# Shaping a helical minibinder against FlgN

The target was the flagellar protein FlgN from an unclassified Limnohabitans: MSTQLPAHELTDTPSGRLSTSVPVDAARLSELLAQEFELLKIRNIAGFEALQEERITLLERLAWVAEWATAQSPVPQLWQDLQPGLQQCKQDHLRNIQLLQRQLQGVKGALQALQGESSATVDLYDRMGKVTPSPLAGPFLDA

The starting design was a 75-residue minibinder: NKEIFKIIKELVKEPLKTIEYILELLEELDDDDDDDDDDDEIEEMKKFFKRLYKRAKKLYRFLEKVEEELEEEED

The predicted pose of the binder on its target:
Amino acid sequence: MSTQLPAHELTDTPSGRLSTSVPVDAARLSELLAQEFELLKIRNIAGFEALQEERITLLERLAWVAEWATAQSPVPQLWQDLQPGLQQCKQDHLRNIQLLQRQLQGVKGALQALQGESSATVDLYDRMGKVTPSPLAGPFLDA
Amino acid sequence: NKEIFKIIKELVKEPLKTIEYILELLEELDDDDDDDDDDDEIEEMKKFFKRLYKRAKKLYRFLEKVEEELEEEED
């Protein structure tokens, strides 16, 4: 007969998760962000999409523990030790978002080029203001 | 203590922005293209990201409520 009740109880509580699964979840988040970066570099947007559900799941798990941890007095040291890794995750995410935006802008540009070919009857030589401009041309923004 | 919480909140907020941007591009693809087969794939992608957006938004609002509680304790 073997009982795992104490370990299961630690895993099912915020304090138990903090010493067991939270470091694993934080490490997985870091891995996901690195995987996102590699997928975006090769323009694998579908691979990037596939990782987003797991990212949200990891953040949900961290947030549940965060609610408990921030209510403690004092705040547990194990929770505070996550800060450098989570700061790095934030920077990695910002890098990934900038790359993703570039990839998606490329898709939008290719679509606009295809629309121009499909609408070859559009009067493109009147872009100098003689005909109603394309609705895709939106207003320019000040710098 | 609050610094870690703010980092988690930002890590949720940025995916929300990303999902909004993806949904905008999918809407642009859908508006000018009524091809039957492409509509099915675009619609499935929209459903996936709308579902993910709802989860992320719910999480962000939860974090906002927790942040409000932390501010009350410091006052």
């Amino acid at each position: 007969m073997s009982t795992q009740l104490p370990a299961h109880e630690l895993t099912d509580t915020p304090s138990g998760r903090l010493s067991t699964s939270v470091p694993v979840d934080a490490a997985r988040l870091s891995e996901l962000l690195a995987q996102e970066f590699e997928l975006l570099k090769i323009r694998n947007i579908a691979g990037f999409e596939a990782l987003q559900e797991e990212r949200i799941t990891l953040l949900e798990r961290l947030a549940w523990v965060a609610e408990w941890a921030t209510a403690q007095s004092p705040v547990p040291q194990l929770w505070q030790d996550l800060q450098p890794g989570l700061q790095q995750c934030k920077q990695d995410h910002l890098r990934n978002i900038q790359l993703l935006q570039r990839q998606l802008q490329g898709v939008k540009g290719a679509l606009q080029a295809l629309q121009g070919e499909s609408s070859a009857t559009v009067d493109l030589y009147d872009r100098m203001g003689k005909v109603t401009p394309s609705p895709l041309a939106g207003p320019f923004l000040d710098a | 203590n609050k610094e870690i919480f703010k980092i988690i909140k930002e890590l949720v907020k940025e995916p929300l922005k990303t999902i909004e941007y993806i949904l905008e591009l999918l809407e642009e693809l859908d508006d000018d293209d009524d091809d039957d087969d492409d509509d099915d794939e675009i619609e499935e992608m929209k459903k996936f990201f709308k579902r993910l957006y709802k989860r992320a938004k719910k999480l962000y609002r939860f974090l906002e409520k927790v942040e409000e509680e932390l501010e009350e304790e410091e006052d």

The site was mostly helical. Binder helix 1 ran from target W79 past H93 to L111, while binder helix 2 followed the target stretch from E49 to T70, a mix of acidic and hydrophobic side chains. Residues below belong to the binder unless marked as the target's.

Every structure and every effect on binding came from a computer model's assessment of the interface, and none was measured. Each variant carried two replacements and was compared with the working design, the best one up to that point.

## Along helix 1 and the far end of helix 2

E28D with L63H was predicted to weaken binding greatly. E28 had grazed target K108, and L63 had rested on target A63. The model could not place this variant reliably, so no new contacts were available to explain the loss.

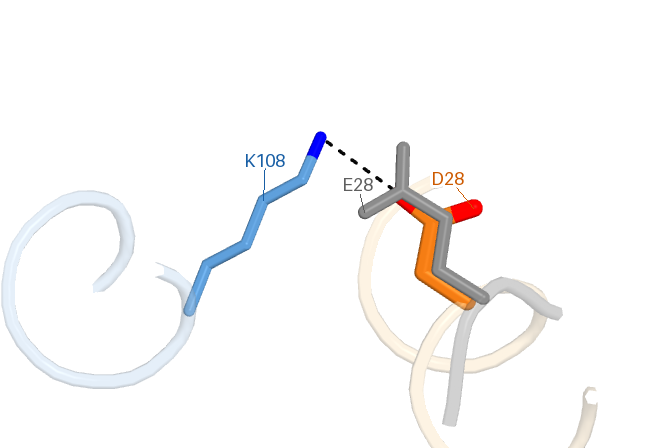
E28D is shown near target K108, with the old side chain gray, the new one orange and target residues blue. In every panel, a dashed line is a polar contact in that particular model; some don't hold up in repeat predictions, and the text doesn't count them.

P15S with D32M ranked far higher. P15 had lain against target R55 and H93, whereas serine hydrogen-bonded to target R55. Methionine traded D32's hydrogen bond to target Q115 for packing against target L111 and T121. Removing a proline may have steadied helix 1, and methionine plausibly suited the nearby leucine, but the two effects could not be separated. This variant became the working design.

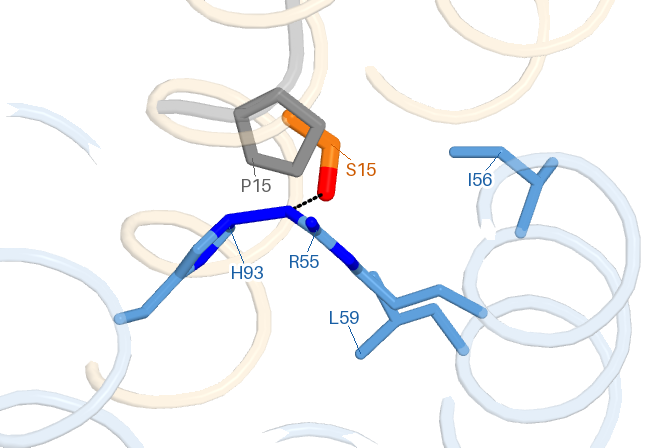
P15S is shown with target R55, I56, L59 and H93.

With I7K and L25P, predicted binding was much weaker. Lysine kept I7's contacts with target L86 and Q87, hydrogen-bonded to the latter and reached target Q83. Proline still touched target L104, but the binder shifted and L11 lost target H93. Proline lacks the backbone NH that a helix needs, making it a reasonable suspect.

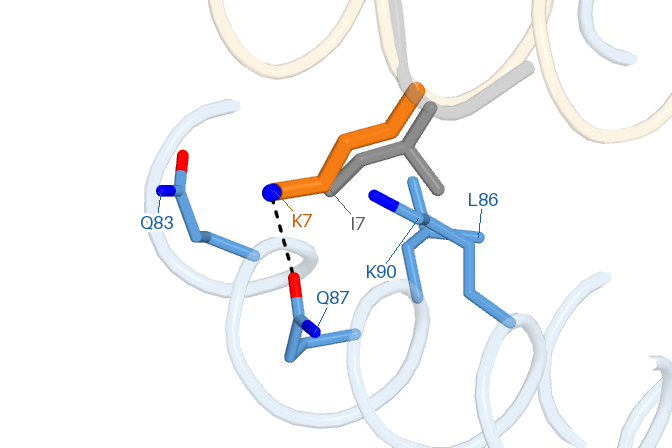
I7K is shown with target Q83, L86, Q87 and K90.

V12Y with F62A ranked far lower. Tyrosine retained valine's contact with target L59 and added a hydrogen bond to the backbone of target E60. Alanine gave up F62's packing on target A63 and E67. Either that lost cover or the extra bulk at position 12 could have been responsible.

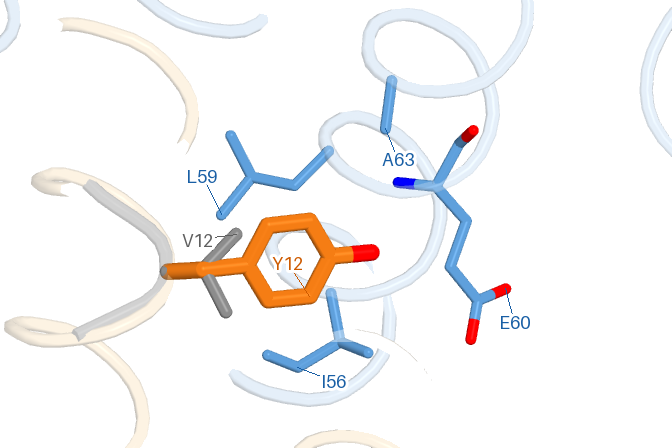
V12Y is shown with target I56, L59, E60 and A63.

## Around target I56, L100 and W79

The pair Y21A and L52A was expected to hurt binding badly. Y21 had spanned target I97, L100, Q101 and L104, and L52 had met target Q52, E53 and I56. The alanines only brushed target L104 and I56, respectively, and R55 lost its salt bridge to target E53. Shrinking both side chains probably left too little surface in contact.

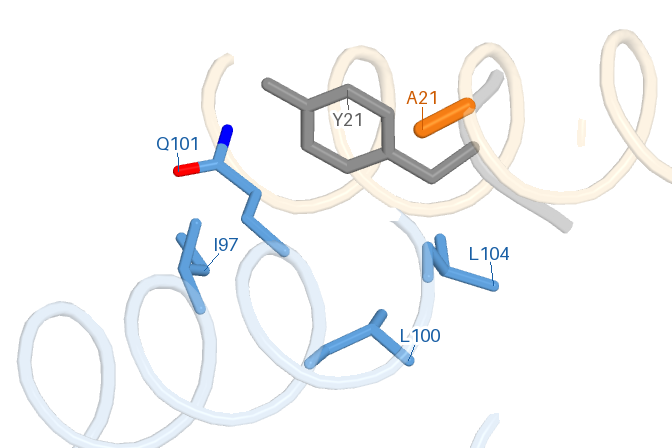
Y21A is shown with target I97, L100, Q101 and L104.

I22Y with L63M left predicted binding about the same. I22 had leaned on target F48 and E49, while tyrosine met target I45 and hydrogen-bonded to target E49. Methionine sat on target A63 as leucine had. The added hydrogen bond brought no net benefit, and the working design stayed.

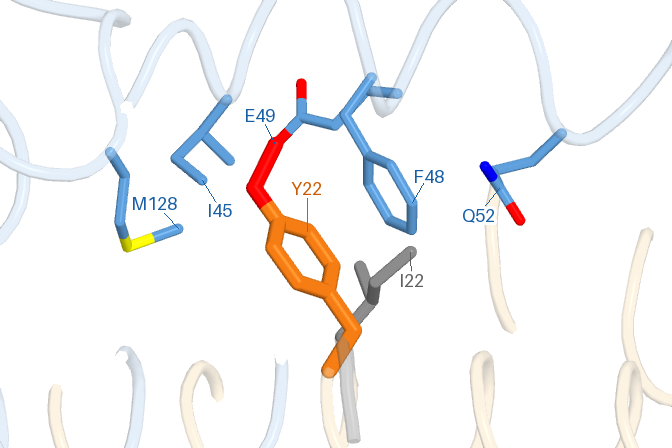
I22Y is shown with target I45, F48, E49, Q52 and M128.

L26P with L52F was predicted to weaken binding sharply. Position 26 had no lasting target contact before or after, and phenylalanine met the same target Q52, E53 and I56 as leucine. These contacts did not explain the drop, though a proline distorting helix 1 could have.

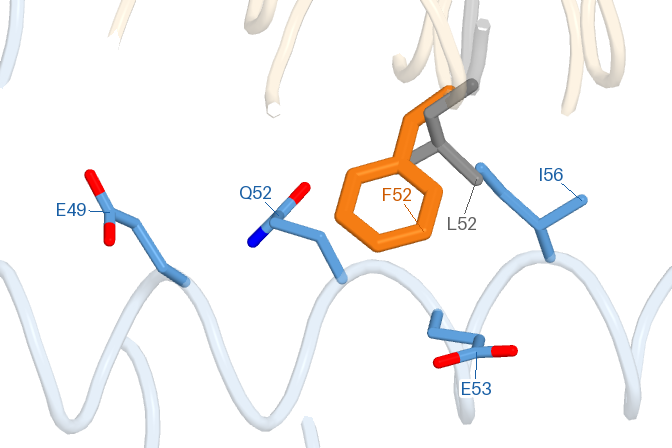
L52F is shown with target E49, Q52, E53 and I56.

I4V with I22V ranked about level with the working design and was not kept. V4 held target W79 and Q83 but released target Q80 and L82, while V22 held target E49 but released target F48. Both sites apparently tolerated a slightly smaller branched side chain.

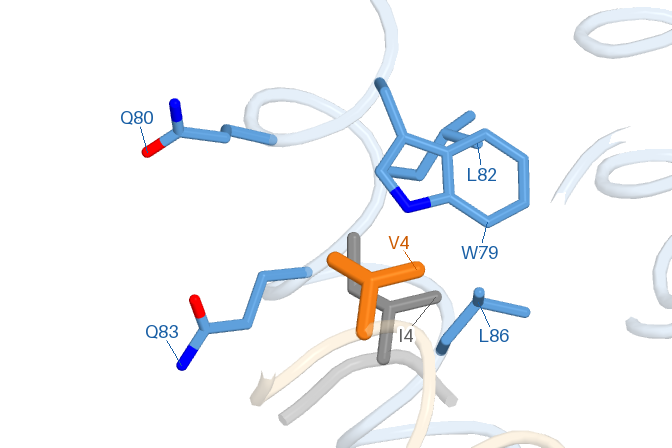
I4V is shown with target W79, Q80, L82, Q83 and L86.

Predicted binding was far weaker with R55L and V66Q. Binder R55 had formed salt bridges with target E53 and E60 and a hydrogen bond to target T57, whereas leucine kept only the packing on target I56. Glutamine touched target E67 as valine had. Losing a positive charge between two glutamates was the likelier cause, although it was not tested alone.

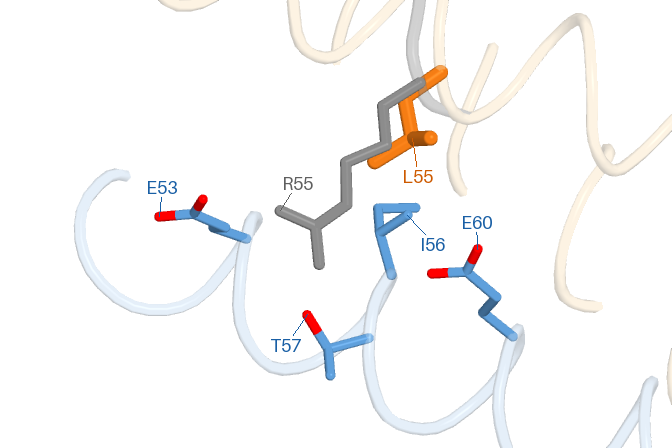
R55L is shown with target E53, I56, T57 and E60.

## Near target E49, Q52 and H93

L26I with F49K ranked lower. Position 26 again stayed clear of the target. F49 had covered target E49 and Q52, while lysine lost target Q52 but formed a salt bridge with target E49 and a hydrogen bond to its backbone. An exposed charge pair competes with water and may have been worth less than the ring's packing.

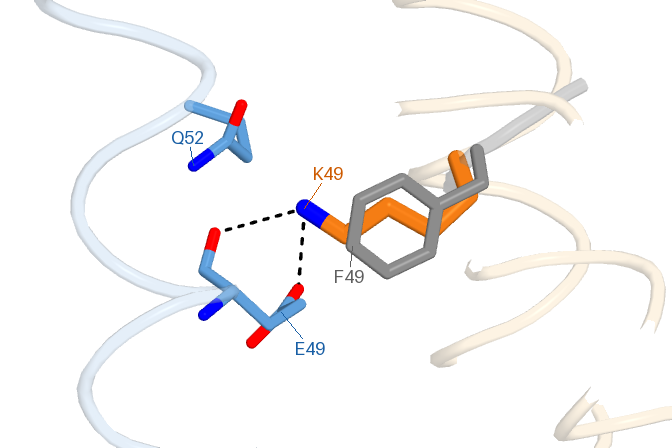
F49K is shown with target E49 and Q52.

L11M with A56R was expected to hurt considerably. Methionine preserved L11's contacts with target L59, C89, K90 and H93, adding a backbone hydrogen bond to the last. A56 had fitted against target I56. Arginine did too and hydrogen-bonded to the backbone of target Q52, but it brought its charge close to target R55. The binder shifted, perhaps through repulsion or crowding.

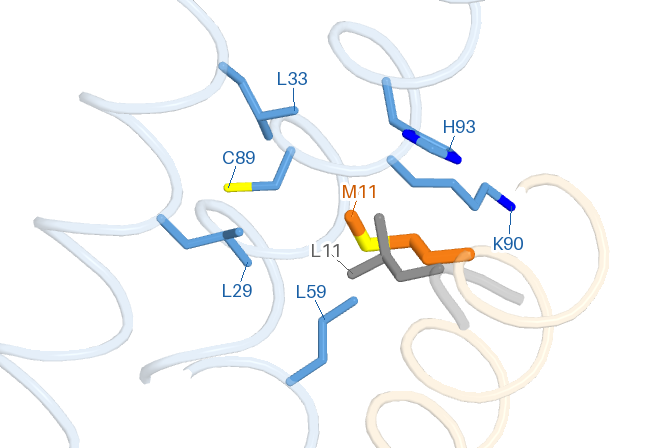
L11M is shown with target L29, L33, L59, C89, K90 and H93.

E3H with L52D made little difference to predicted binding and was set aside. Histidine touched target Q83 as glutamate had. Aspartate lost leucine's contact with target E53, kept target I56 and hydrogen-bonded to target Q52, despite approaching the like-charged target E49. Position 52 thus did not seem to require a hydrophobic side chain.

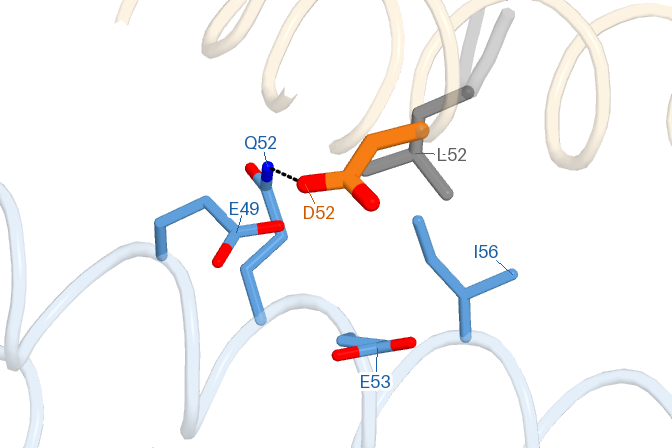
L52D is shown with target E49, Q52, E53 and I56.

S15M with D33E also ranked about the same and was not adopted. Methionine exchanged serine's hydrogen bond to target R55 for packing on target Q52, R55 and I56, and the binder moved. Position 33, in the loop, stayed off the target. Serine's hydrogen bond therefore appeared replaceable.

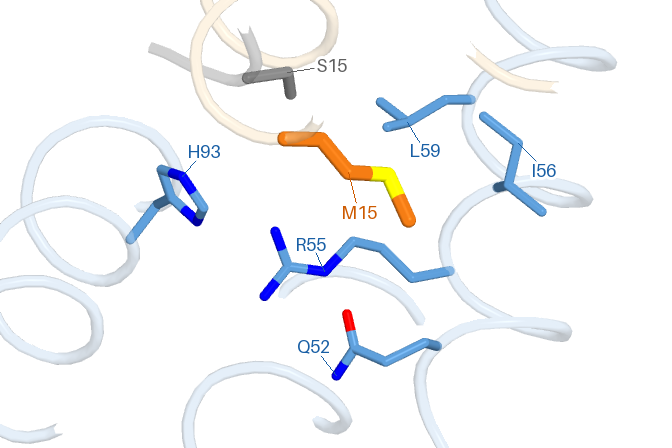
S15M is shown with target Q52, R55, I56, L59 and H93.

F49K with L63T was predicted to weaken binding. Lysine again paired with target E49 and lost target Q52, while threonine scarcely reached target A63, where leucine had packed. Two losses sharing F49K pointed toward that replacement, though neither isolated it.

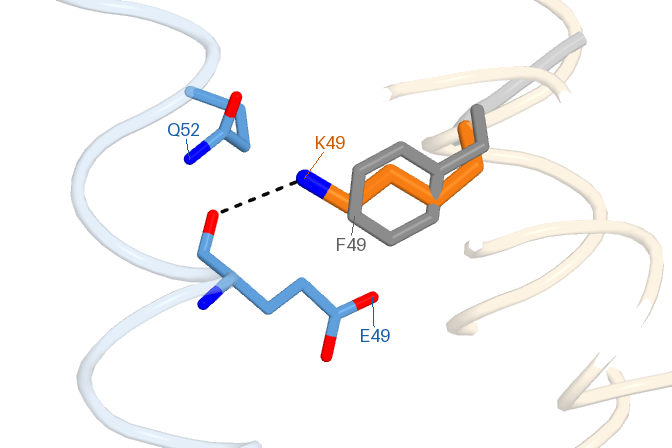
F49K, from the variant that also carried L63T, is shown with target E49 and Q52.

## Facing target I97 and I45

With E14L and Y21L, predicted binding was stronger. L14 gave up glutamate's hydrogen bond to target H93 but packed on target H93, L94 and I97. L21 kept target L100 and Q101 while releasing tyrosine's contacts with target I97 and L104. Nearby, S15 gained hydrogen bonds to target H93, and K17 reached target I97. Leucines plausibly matched this largely hydrophobic strip better, though neither could be credited alone. This variant became the working design.

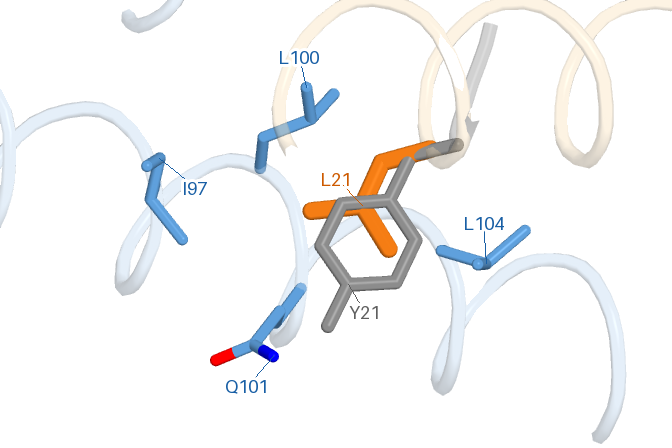
Y21L is shown with target I97, L100, Q101 and L104.

E10D with T18S left the ranking essentially unchanged and was not kept. The shorter acid preserved the salt bridge to target K90, and serine touched target I97 where threonine had touched target F48. The charge pair apparently tolerated either length.

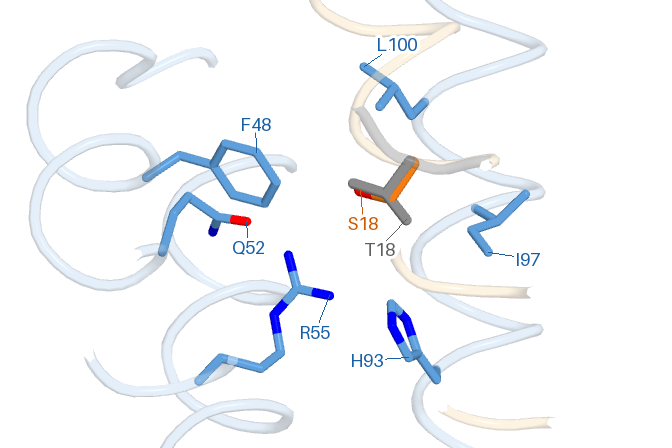
T18S is shown with target F48, Q52, R55, H93, I97 and L100.

L29M with M45Q was expected neither to help nor to hurt, and the working design stayed. Position 29 lost its faint touch on target V107. Glutamine replaced M45's packing on target I45 and E49 with a hydrogen bond to target E49, seemingly an even exchange.

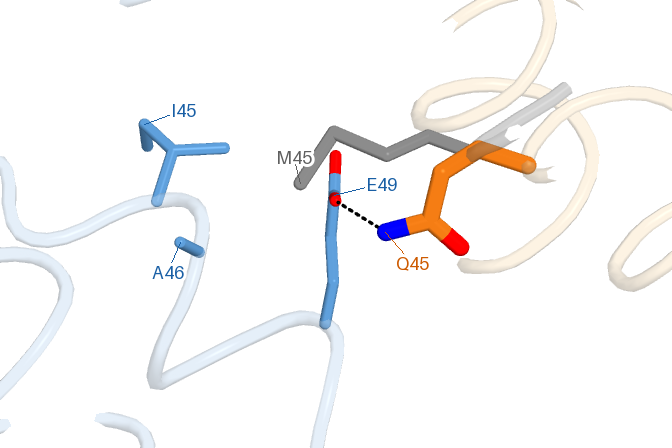
M45Q is shown with target I45, A46 and E49.

## The whole interface

The best design carried P15S, D32M, E14L and Y21L, and ranked far above the start with a confidently modelled interface: NKEIFKIIKELVKLSLKTIELILELLEELDDMDDDDDDDDEIEEMKKFFKRLYKRAKKLYRFLEKVEEELEEEED

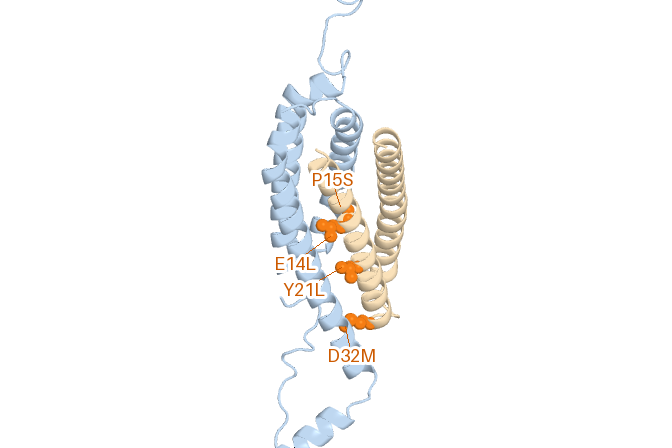
The final complex is shown with the target pale blue, the binder pale orange and side chains differing from the start as orange spheres.

The predictions favored a hydrophobic face along helix 1. I4, I7, I8, L11 and V12 covered the target around W79, L86 and L59, while L14, L21, L25 and M32 followed the target strip from L94 to L111. Position 15 accepted serine or methionine, and either acid at position 10 paired with target K90.

On helix 2, the predictions favored arginine at 55 between target E53 and E60, phenylalanine at 49 and 62, alanine at 56, and leucine or methionine at 63. Positions 22, 45 and 52 appeared more permissive.

They argued against prolines within helix 1, lysine at 49, arginine beside target R55, and cutting large contacting side chains down to alanine. Because replacements came in pairs, each single-position preference remained an inference, and a new hydrogen bond or salt bridge was no guarantee of stronger predicted binding.